A binder for this site on the DUF255 domain-containing protein from Sulfurimonas had to suit a chemically mixed surface: strands offering backbone hydrogen bonds and hydrophobic side chains, bordered by polar, charged loops. The starting nanobody (VHH) met the strands mainly through CDR3, while CDR1 and CDR2 reached an adjoining loop.

Target sequence: MKFLLSIVMLIATLSANFNWPSDYEAALSQAKAQKKDVYLFLGSEYCKYCEKFENEILSREDVLKKLKKKYVLIYLSRDIDDIPSHLETKPVPRHYFLNYKGEIIYTTIGYRSFEGFNELLNEVDEAKKD

Starting nanobody sequence: QVQLVESGGGSVQAGGSLRLSCAASGNISSFFLMGWFRQAPGKEREGVAALITRDGPTYYADSVKGRFTVSLDNAKNTVYLQMNSLKPEDTALYYCAASFDFRANKPFKEEFYQYWGQGTQVTVSA

Computed backbone of the complex, before any changes:
Amino acid sequence: MKFLLSIVMLIATLSANFNWPSDYEAALSQAKAQKKDVYLFLGSEYCKYCEKFENEILSREDVLKKLKKKYVLIYLSRDIDDIPSHLETKPVPRHYFLNYKGEIIYTTIGYRSFEGFNELLNEVDEAKKD
Amino acid sequence: QVQLVESGGGSVQAGGSLRLSCAASGNISSFFLMGWFRQAPGKEREGVAALITRDGPTYYADSVKGRFTVSLDNAKNTVYLQMNSLKPEDTALYYCAASFDFRANKPFKEEFYQYWGQGTQVTVSA
């Protein structure tokens, strides 16, 4: 139990501090209780554009604050997690905006810049008025 | 480069049936939404039927509901439109289209469809 071993393992095993919940049913229950929708980010363990989005956009405090006002946040990895069948698709990264029942309000693929992600959030706000 | 190729169009008498096929050159499960659109002479193109390529709902225009069925065969990389009880007003050029995106309550918003076939003609005579 040496601090040196922890540092080596940290360098070798951790490239990002992306730590979102991954329990889908818990996310839906929490969204219902808090009267929020769900933002589900679908990625994979070796997806460079997923990692880029996580590190550059979803790590930002201003983005997280904006998201948490309206959404319960969840991350699912196609390689590790069980994906609900209606949400399972091949292209990643994928953004899902769900109501508390798990029904899709809006979905799209791809990396988004900061400006692009803010535009996406605005498009979803418009879709909710449908 | 993704290509969508429609086939199965033709002429049929009112009350008849046709089955349209849309073959994709890429993996069709990479798209989220597949749609059928049609354009009659002198009219704007309109959505006809759409499906989510995974377990999900199908969508139909009111004018075809109960008569048309959209389906997917992943193994053949093909989407179908089964058209029964055809009417002269179903006469149109029918397009297959594909999307990576989906917006609830607007399955026929053309701006969401990135890929389009060239169309297949359906002519229904009285």

All structures and outcomes were computed, with each swap's effect judged from a predicted interface rather than measured. Numbering is sequential along each chain, not by an antibody scheme. Every swap was made in the nanobody, and each trial was compared with the parent sequence, the best design up to that point.

Trial 1 swapped Ser30 to Asp in CDR1 and Arg54 to Ala in CDR2. Ser30 had touched target Pro91, while Arg54 lay against target Glu88 and Thr89 and hydrogen-bonded to the Glu88 backbone. Predicted binding was greatly reduced, and the complex could not be modelled reliably. Alanine may have been too short to reach the loop, although neither swap was tested alone.

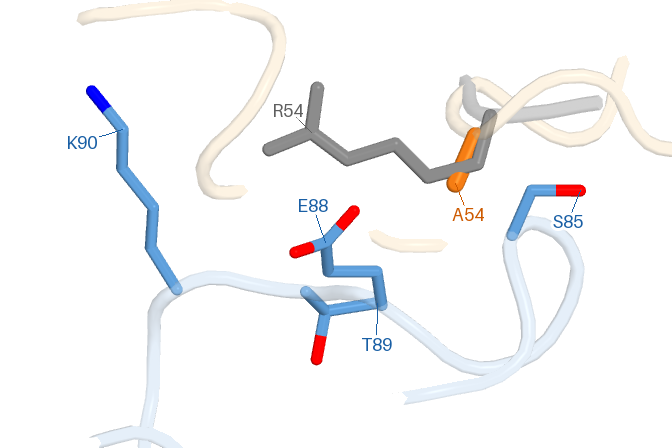
Arg54 to Ala, overlaid on the parent pose, with the old side chain gray, the new one orange and target Ser85, Glu88, Thr89 and Lys90 blue. Dashes in these pictures mark polar contacts in a single prediction; the text counts only contacts that most of the models share.

Trial 2 changed CDR3, with Phe102 to Trp and Lys106 to Gln. Phe102 had rested on target Ile104 and shared a backbone hydrogen bond with target Thr107; Lys106 only grazed target Asp130. The predicted effect was strongly negative, leaving no dependable binding geometry. A bulkier ring or the lost positive charge could have contributed.

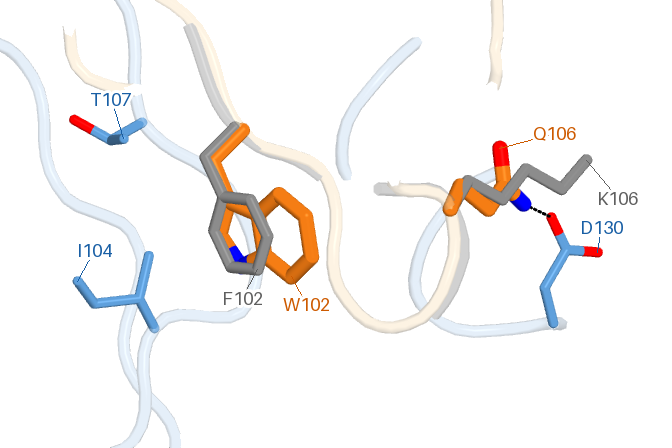
Phe102 to Trp and Lys106 to Gln, with target Ile104, Thr107 and Asp130.

Trial 3 combined Phe32 to Leu in CDR1 with Phe100 to Tyr and Phe112 to Tyr in CDR3. Phe32 had contacted target Arg94, Tyr96, Ile104 and Thr107, and Phe112 had met target Tyr106. Phe100 lay against target Pro91 and Ile109, its backbone hydrogen-bonded to target Arg94. The modelled interaction became much weaker, and the nanobody's placement uncertain. Leucine plausibly failed to cover the patch spanned by the Phe32 ring.

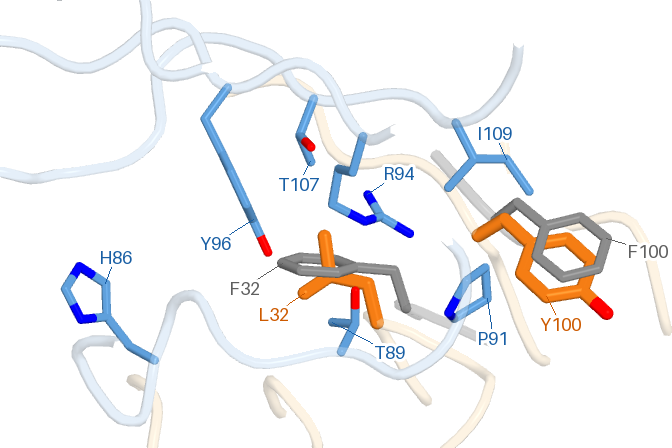
Phe32 to Leu and Phe100 to Tyr, with target residues including Pro91, Arg94, Tyr96 and Ile109.

Trial 4 paired Asp55 to Asn in CDR2 with Phe102 to Ser. Asp55 had hydrogen-bonded to target Ser85, and Phe102 had covered target Ile104. Predicted binding fell sharply, with no trustworthy pose. A small, polar serine probably offered the isoleucine too little hydrophobic surface.

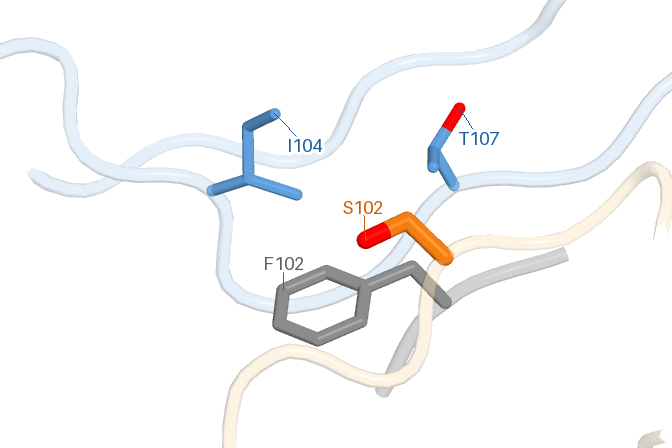
Phe102 to Ser, overlaid on the parent pose, with target Ile104 and Thr107.

Trial 5 introduced Ser30 to Thr, Phe100 to Pro and Asp101 to Val. Ser30 and Phe100 had both touched target Pro91, and CDR3's Asp101 had hydrogen-bonded to target Thr108. The predicted effect was again strongly negative and the geometry unresolved. Proline restricts the backbone and valine's side chain cannot hydrogen-bond, so either could have disturbed CDR3's fit along the strand.

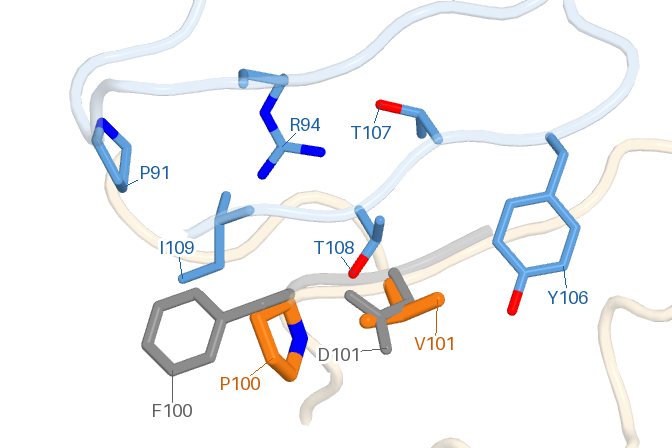
Phe100 to Pro and Asp101 to Val, overlaid on the parent pose, with target residues including Pro91, Arg94, Thr108 and Ile109.

Trial 6 brought together Phe32 to Leu and Phe100 to Pro, both at positions that had engaged target Arg94. The modelled interaction was far weaker, and no reliable arrangement emerged. Removing both rings likely stripped much of the interface's hydrophobic core.

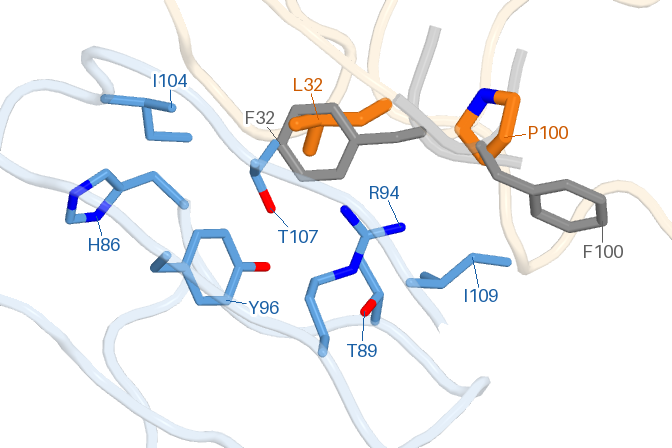
Phe32 to Leu and Phe100 to Pro, with target residues including Arg94, Tyr96, Ile104 and Ile109.

Trial 7 tested Asp55 to Tyr and Phe102 to Tyr, at the contacts with target Ser85 and Ile104, respectively. Predicted binding was reduced. Tyr102 preserved the phenylalanine's contacts, whereas Tyr55 leaned on target His86 instead of bonding to Ser85. Nanobody Arg54 gained a salt bridge with target Glu88, but Phe32 lost target Arg94, and the losses apparently outweighed the gains.

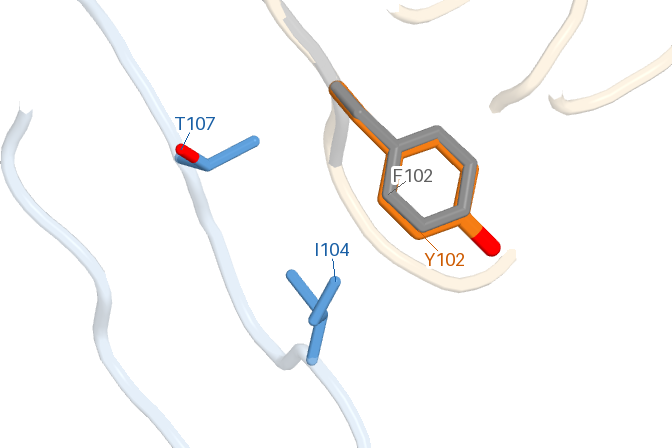
Phe102 to Tyr, with target Ile104 and Thr107.

Trial 8 made the swaps Ser30 to Asn, beside target Pro91, and Phe102 to Leu, over target Ile104. The modelled interaction weakened. Both new residues kept the old contacts, and hydrogen bonds formed from Asn30 to the target Lys90 backbone and from nanobody Asn105 to the target Ala127 backbone. However, Arg54 no longer rested on target Glu88, Asp55 lost target Ser85, and Phe112 left target Tyr106, suggesting a less favorable seating overall.

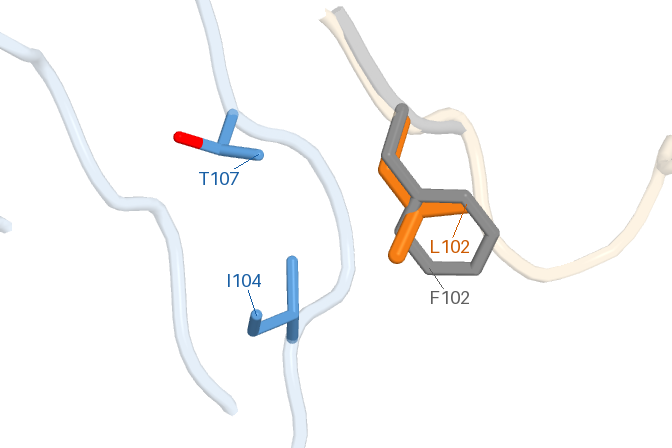
Phe102 to Leu, with target Ile104 and Thr107.

Trial 9 comprised Ser30 to Val, Phe102 to Gly and Ala104 to Tyr. Ser30 and Phe102 had touched target Pro91 and Ile104, respectively, while CDR3's Ala104 sat against target Ile105, bonded backbone to backbone. The predicted effect was heavily negative, without a credible pose. Glycine may have loosened the paired backbone, and tyrosine may have crowded it.

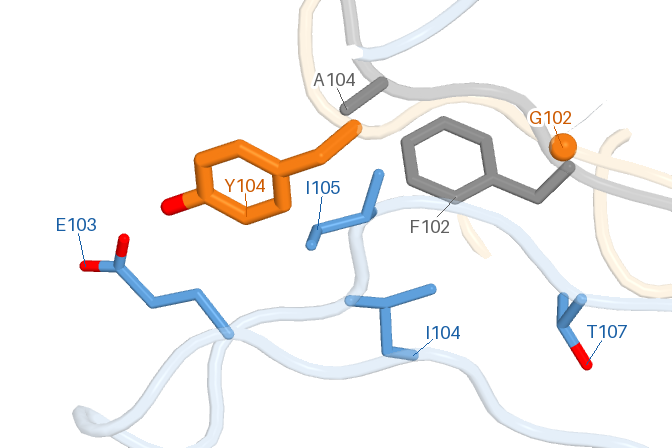
Ala104 to Tyr and Phe102 to Gly, with target Glu103, Ile104, Ile105 and Thr107.

In trial 10, Phe100 to Ile and Phe102 to Tyr altered the rings that had met target Pro91, Ile109 and Ile104. Predicted binding dropped steeply, and the docking was uncertain. Because Tyr102 had been compatible with a defined pose in trial 7, the branched, non-aromatic Ile100 was the likelier cause.

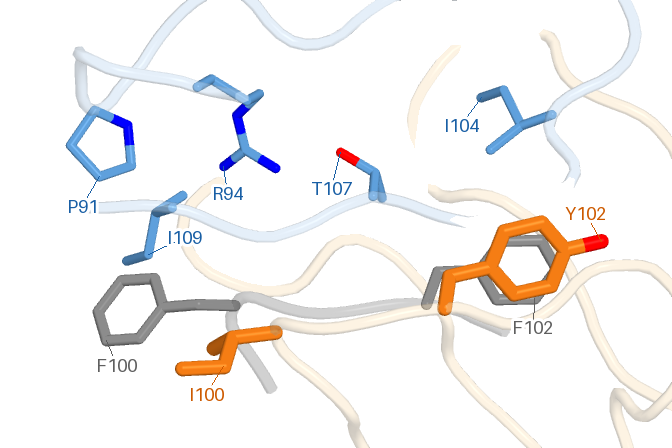
Phe100 to Ile and Phe102 to Tyr, with target Pro91, Arg94, Ile104, Thr107 and Ile109.

Trial 11 applied Asp101 to Thr, Phe102 to Trp and Phe112 to Ile, where the parent sequence touched target Thr108, Ile104 and Tyr106, respectively. The predicted effect was negative. Thr101 kept the Thr108 hydrogen bond and reached Tyr106, and Trp102 retained the old contacts, but Ile112 made no lasting contact. Arg54 traded its backbone bond to target Glu88 for a salt bridge, and Arg103 bonded to the target Glu126 backbone. Phe32 exchanged target Arg94 and Tyr96 for Glu88, which may have cost more than the new polar contacts supplied.

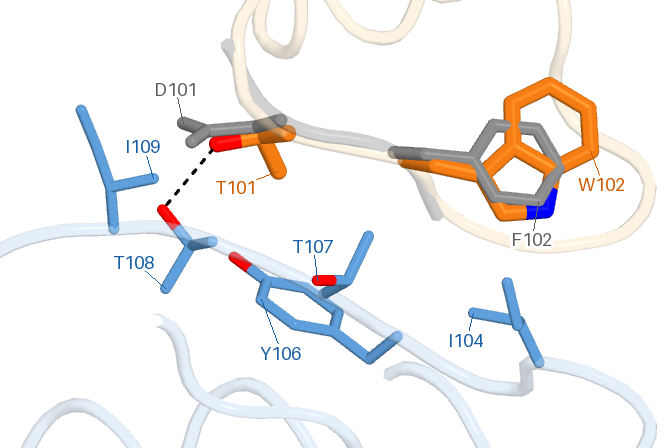
Phe102 to Trp and Asp101 to Thr, with target residues including Ile104, Tyr106, Thr107 and Thr108.

Trial 12 joined Ser29 to Lys, at a CDR1 position without persistent target contact, with Phe102 to Gln, over target Ile104. The modelled interaction became far weaker and its geometry doubtful. As with serine, a polar side chain at position 102 probably suited the isoleucine poorly.

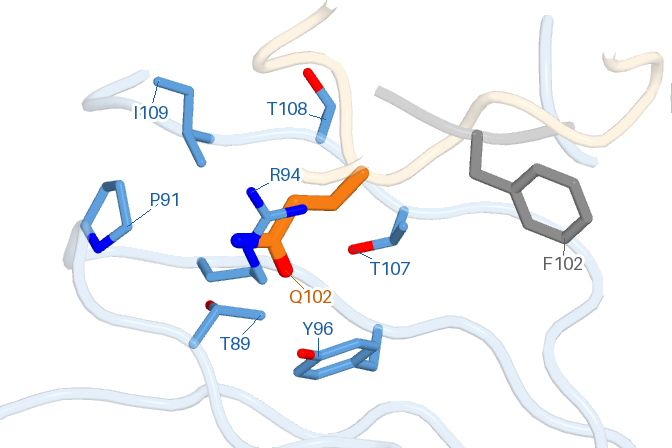
Phe102 to Gln, overlaid on the parent pose, with target residues including Tyr96, Thr107 and Thr108.

Trial 13 swapped Leu33 to Ile in CDR1 and Phe100 to Arg. Leu33 had made no regular target contact, whereas Phe100 had spanned target Pro91 and Ile109. Predicted binding was greatly reduced. Ile33 stayed out of contact, and Arg100 kept Ile109 and the backbone bond to target Arg94 but lost Pro91. Phe32 also parted from target Arg94, and Phe112 from target Tyr106. A positive charge near Arg94 may have been a poor substitute for the ring.

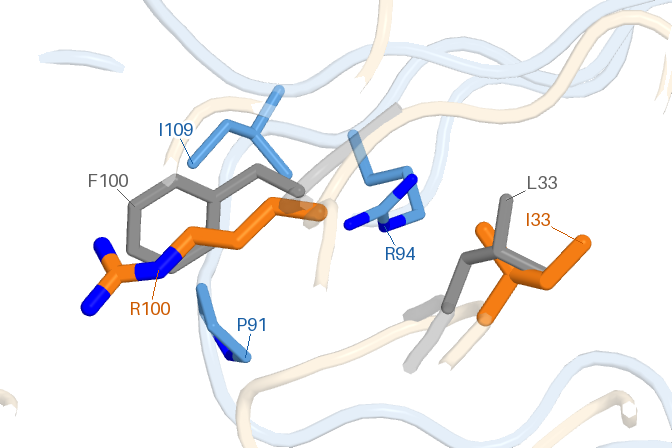
Phe100 to Arg and Leu33 to Ile, with target Pro91, Arg94 and Ile109.

Trial 14 combined Arg54 to Val, at the contact with target Glu88 and Thr89, and Phe100 to Tyr, against target Pro91 and Ile109. The modelled interaction grew stronger, and this design became the parent sequence. Val54 settled against target His86, giving up the bond to Glu88, while Tyr100 preserved the phenylalanine's contacts. Valine may have fitted the loop more snugly than flexible arginine, though neither swap could be credited alone. Tyr100 thus seemed unlikely to explain trial 3 by itself.

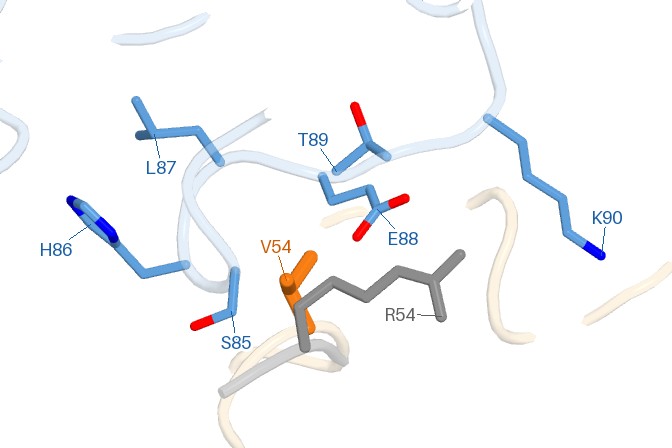
Arg54 to Val, with the target loop from Ser85 to Lys90.

Trial 15 added Ser30 to Asp, Asp101 to Asn and Phe108 to Leu. Ser30 had touched target Pro91, Asp101 had hydrogen-bonded to target Thr108, and Phe108 in CDR3 had no stable target contact. Predicted binding improved, and all three swaps were carried forward. Asp30 and Asn101 kept their predecessors' contacts and Leu108 made no lasting one, so the contacts did not explain the gain.

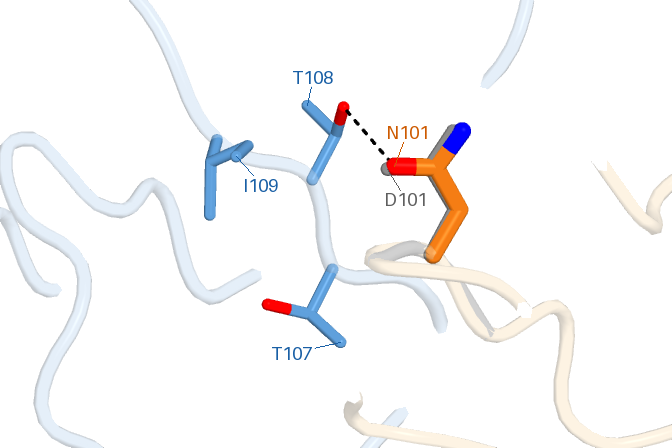
Asp101 to Asn, with target Thr107, Thr108 and Ile109.

The best design overall carried Asp30, Val54, Tyr100, Asn101 and Leu108. Its interface was confidently modelled, and its predicted binding was greatly improved over the start.

Final nanobody sequence: QVQLVESGGGSVQAGGSLRLSCAASGNISDFFLMGWFRQAPGKEREGVAALITVDGPTYYADSVKGRFTVSLDNAKNTVYLQMNSLKPEDTALYYCAASYNFRANKPLKEEFYQYWGQGTQVTVSA

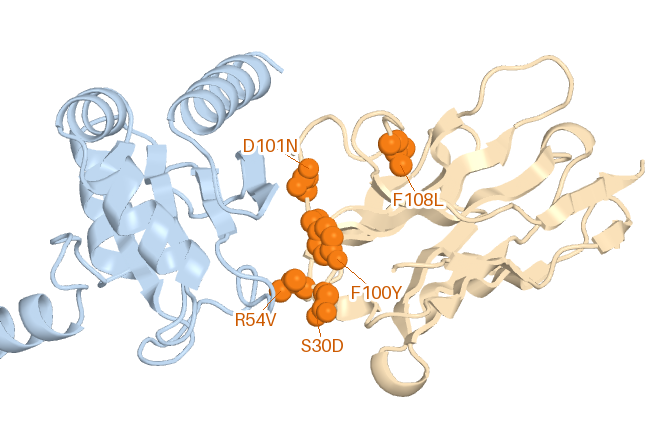
The final complex, with the target pale blue, the nanobody pale orange and side chains differing from the start as orange spheres.

The predictions favored an aromatic core beside a paired backbone, with Phe32 over target Arg94, Tyr96, Ile104 and Thr107, and Phe or Tyr at position 100 against target Ile109. Phe102 and a small Ala104 covered target Ile104 and Ile105 while bonding to the backbones of target Thr107 and Ile105. Position 101 suited a short polar side chain able to hydrogen-bond to target Thr108, and the unchanged Arg103 lay against target Tyr106 and Ala127 and formed a salt bridge with target Asp130. At the loop, the favored design placed Asp30 by target Pro91 and a compact, hydrophobic Val54 against target His86, Glu88 and Thr89.

Because swaps always came in groups, the cautions were provisional. The predictions disfavored designs with leucine at position 32, a non-aromatic residue at 100, or any tested replacement of Phe102, with glycine and the polar serine and glutamine appearing only in far weaker designs. New hydrogen bonds and salt bridges at the rim did not improve predicted binding when existing contacts were lost.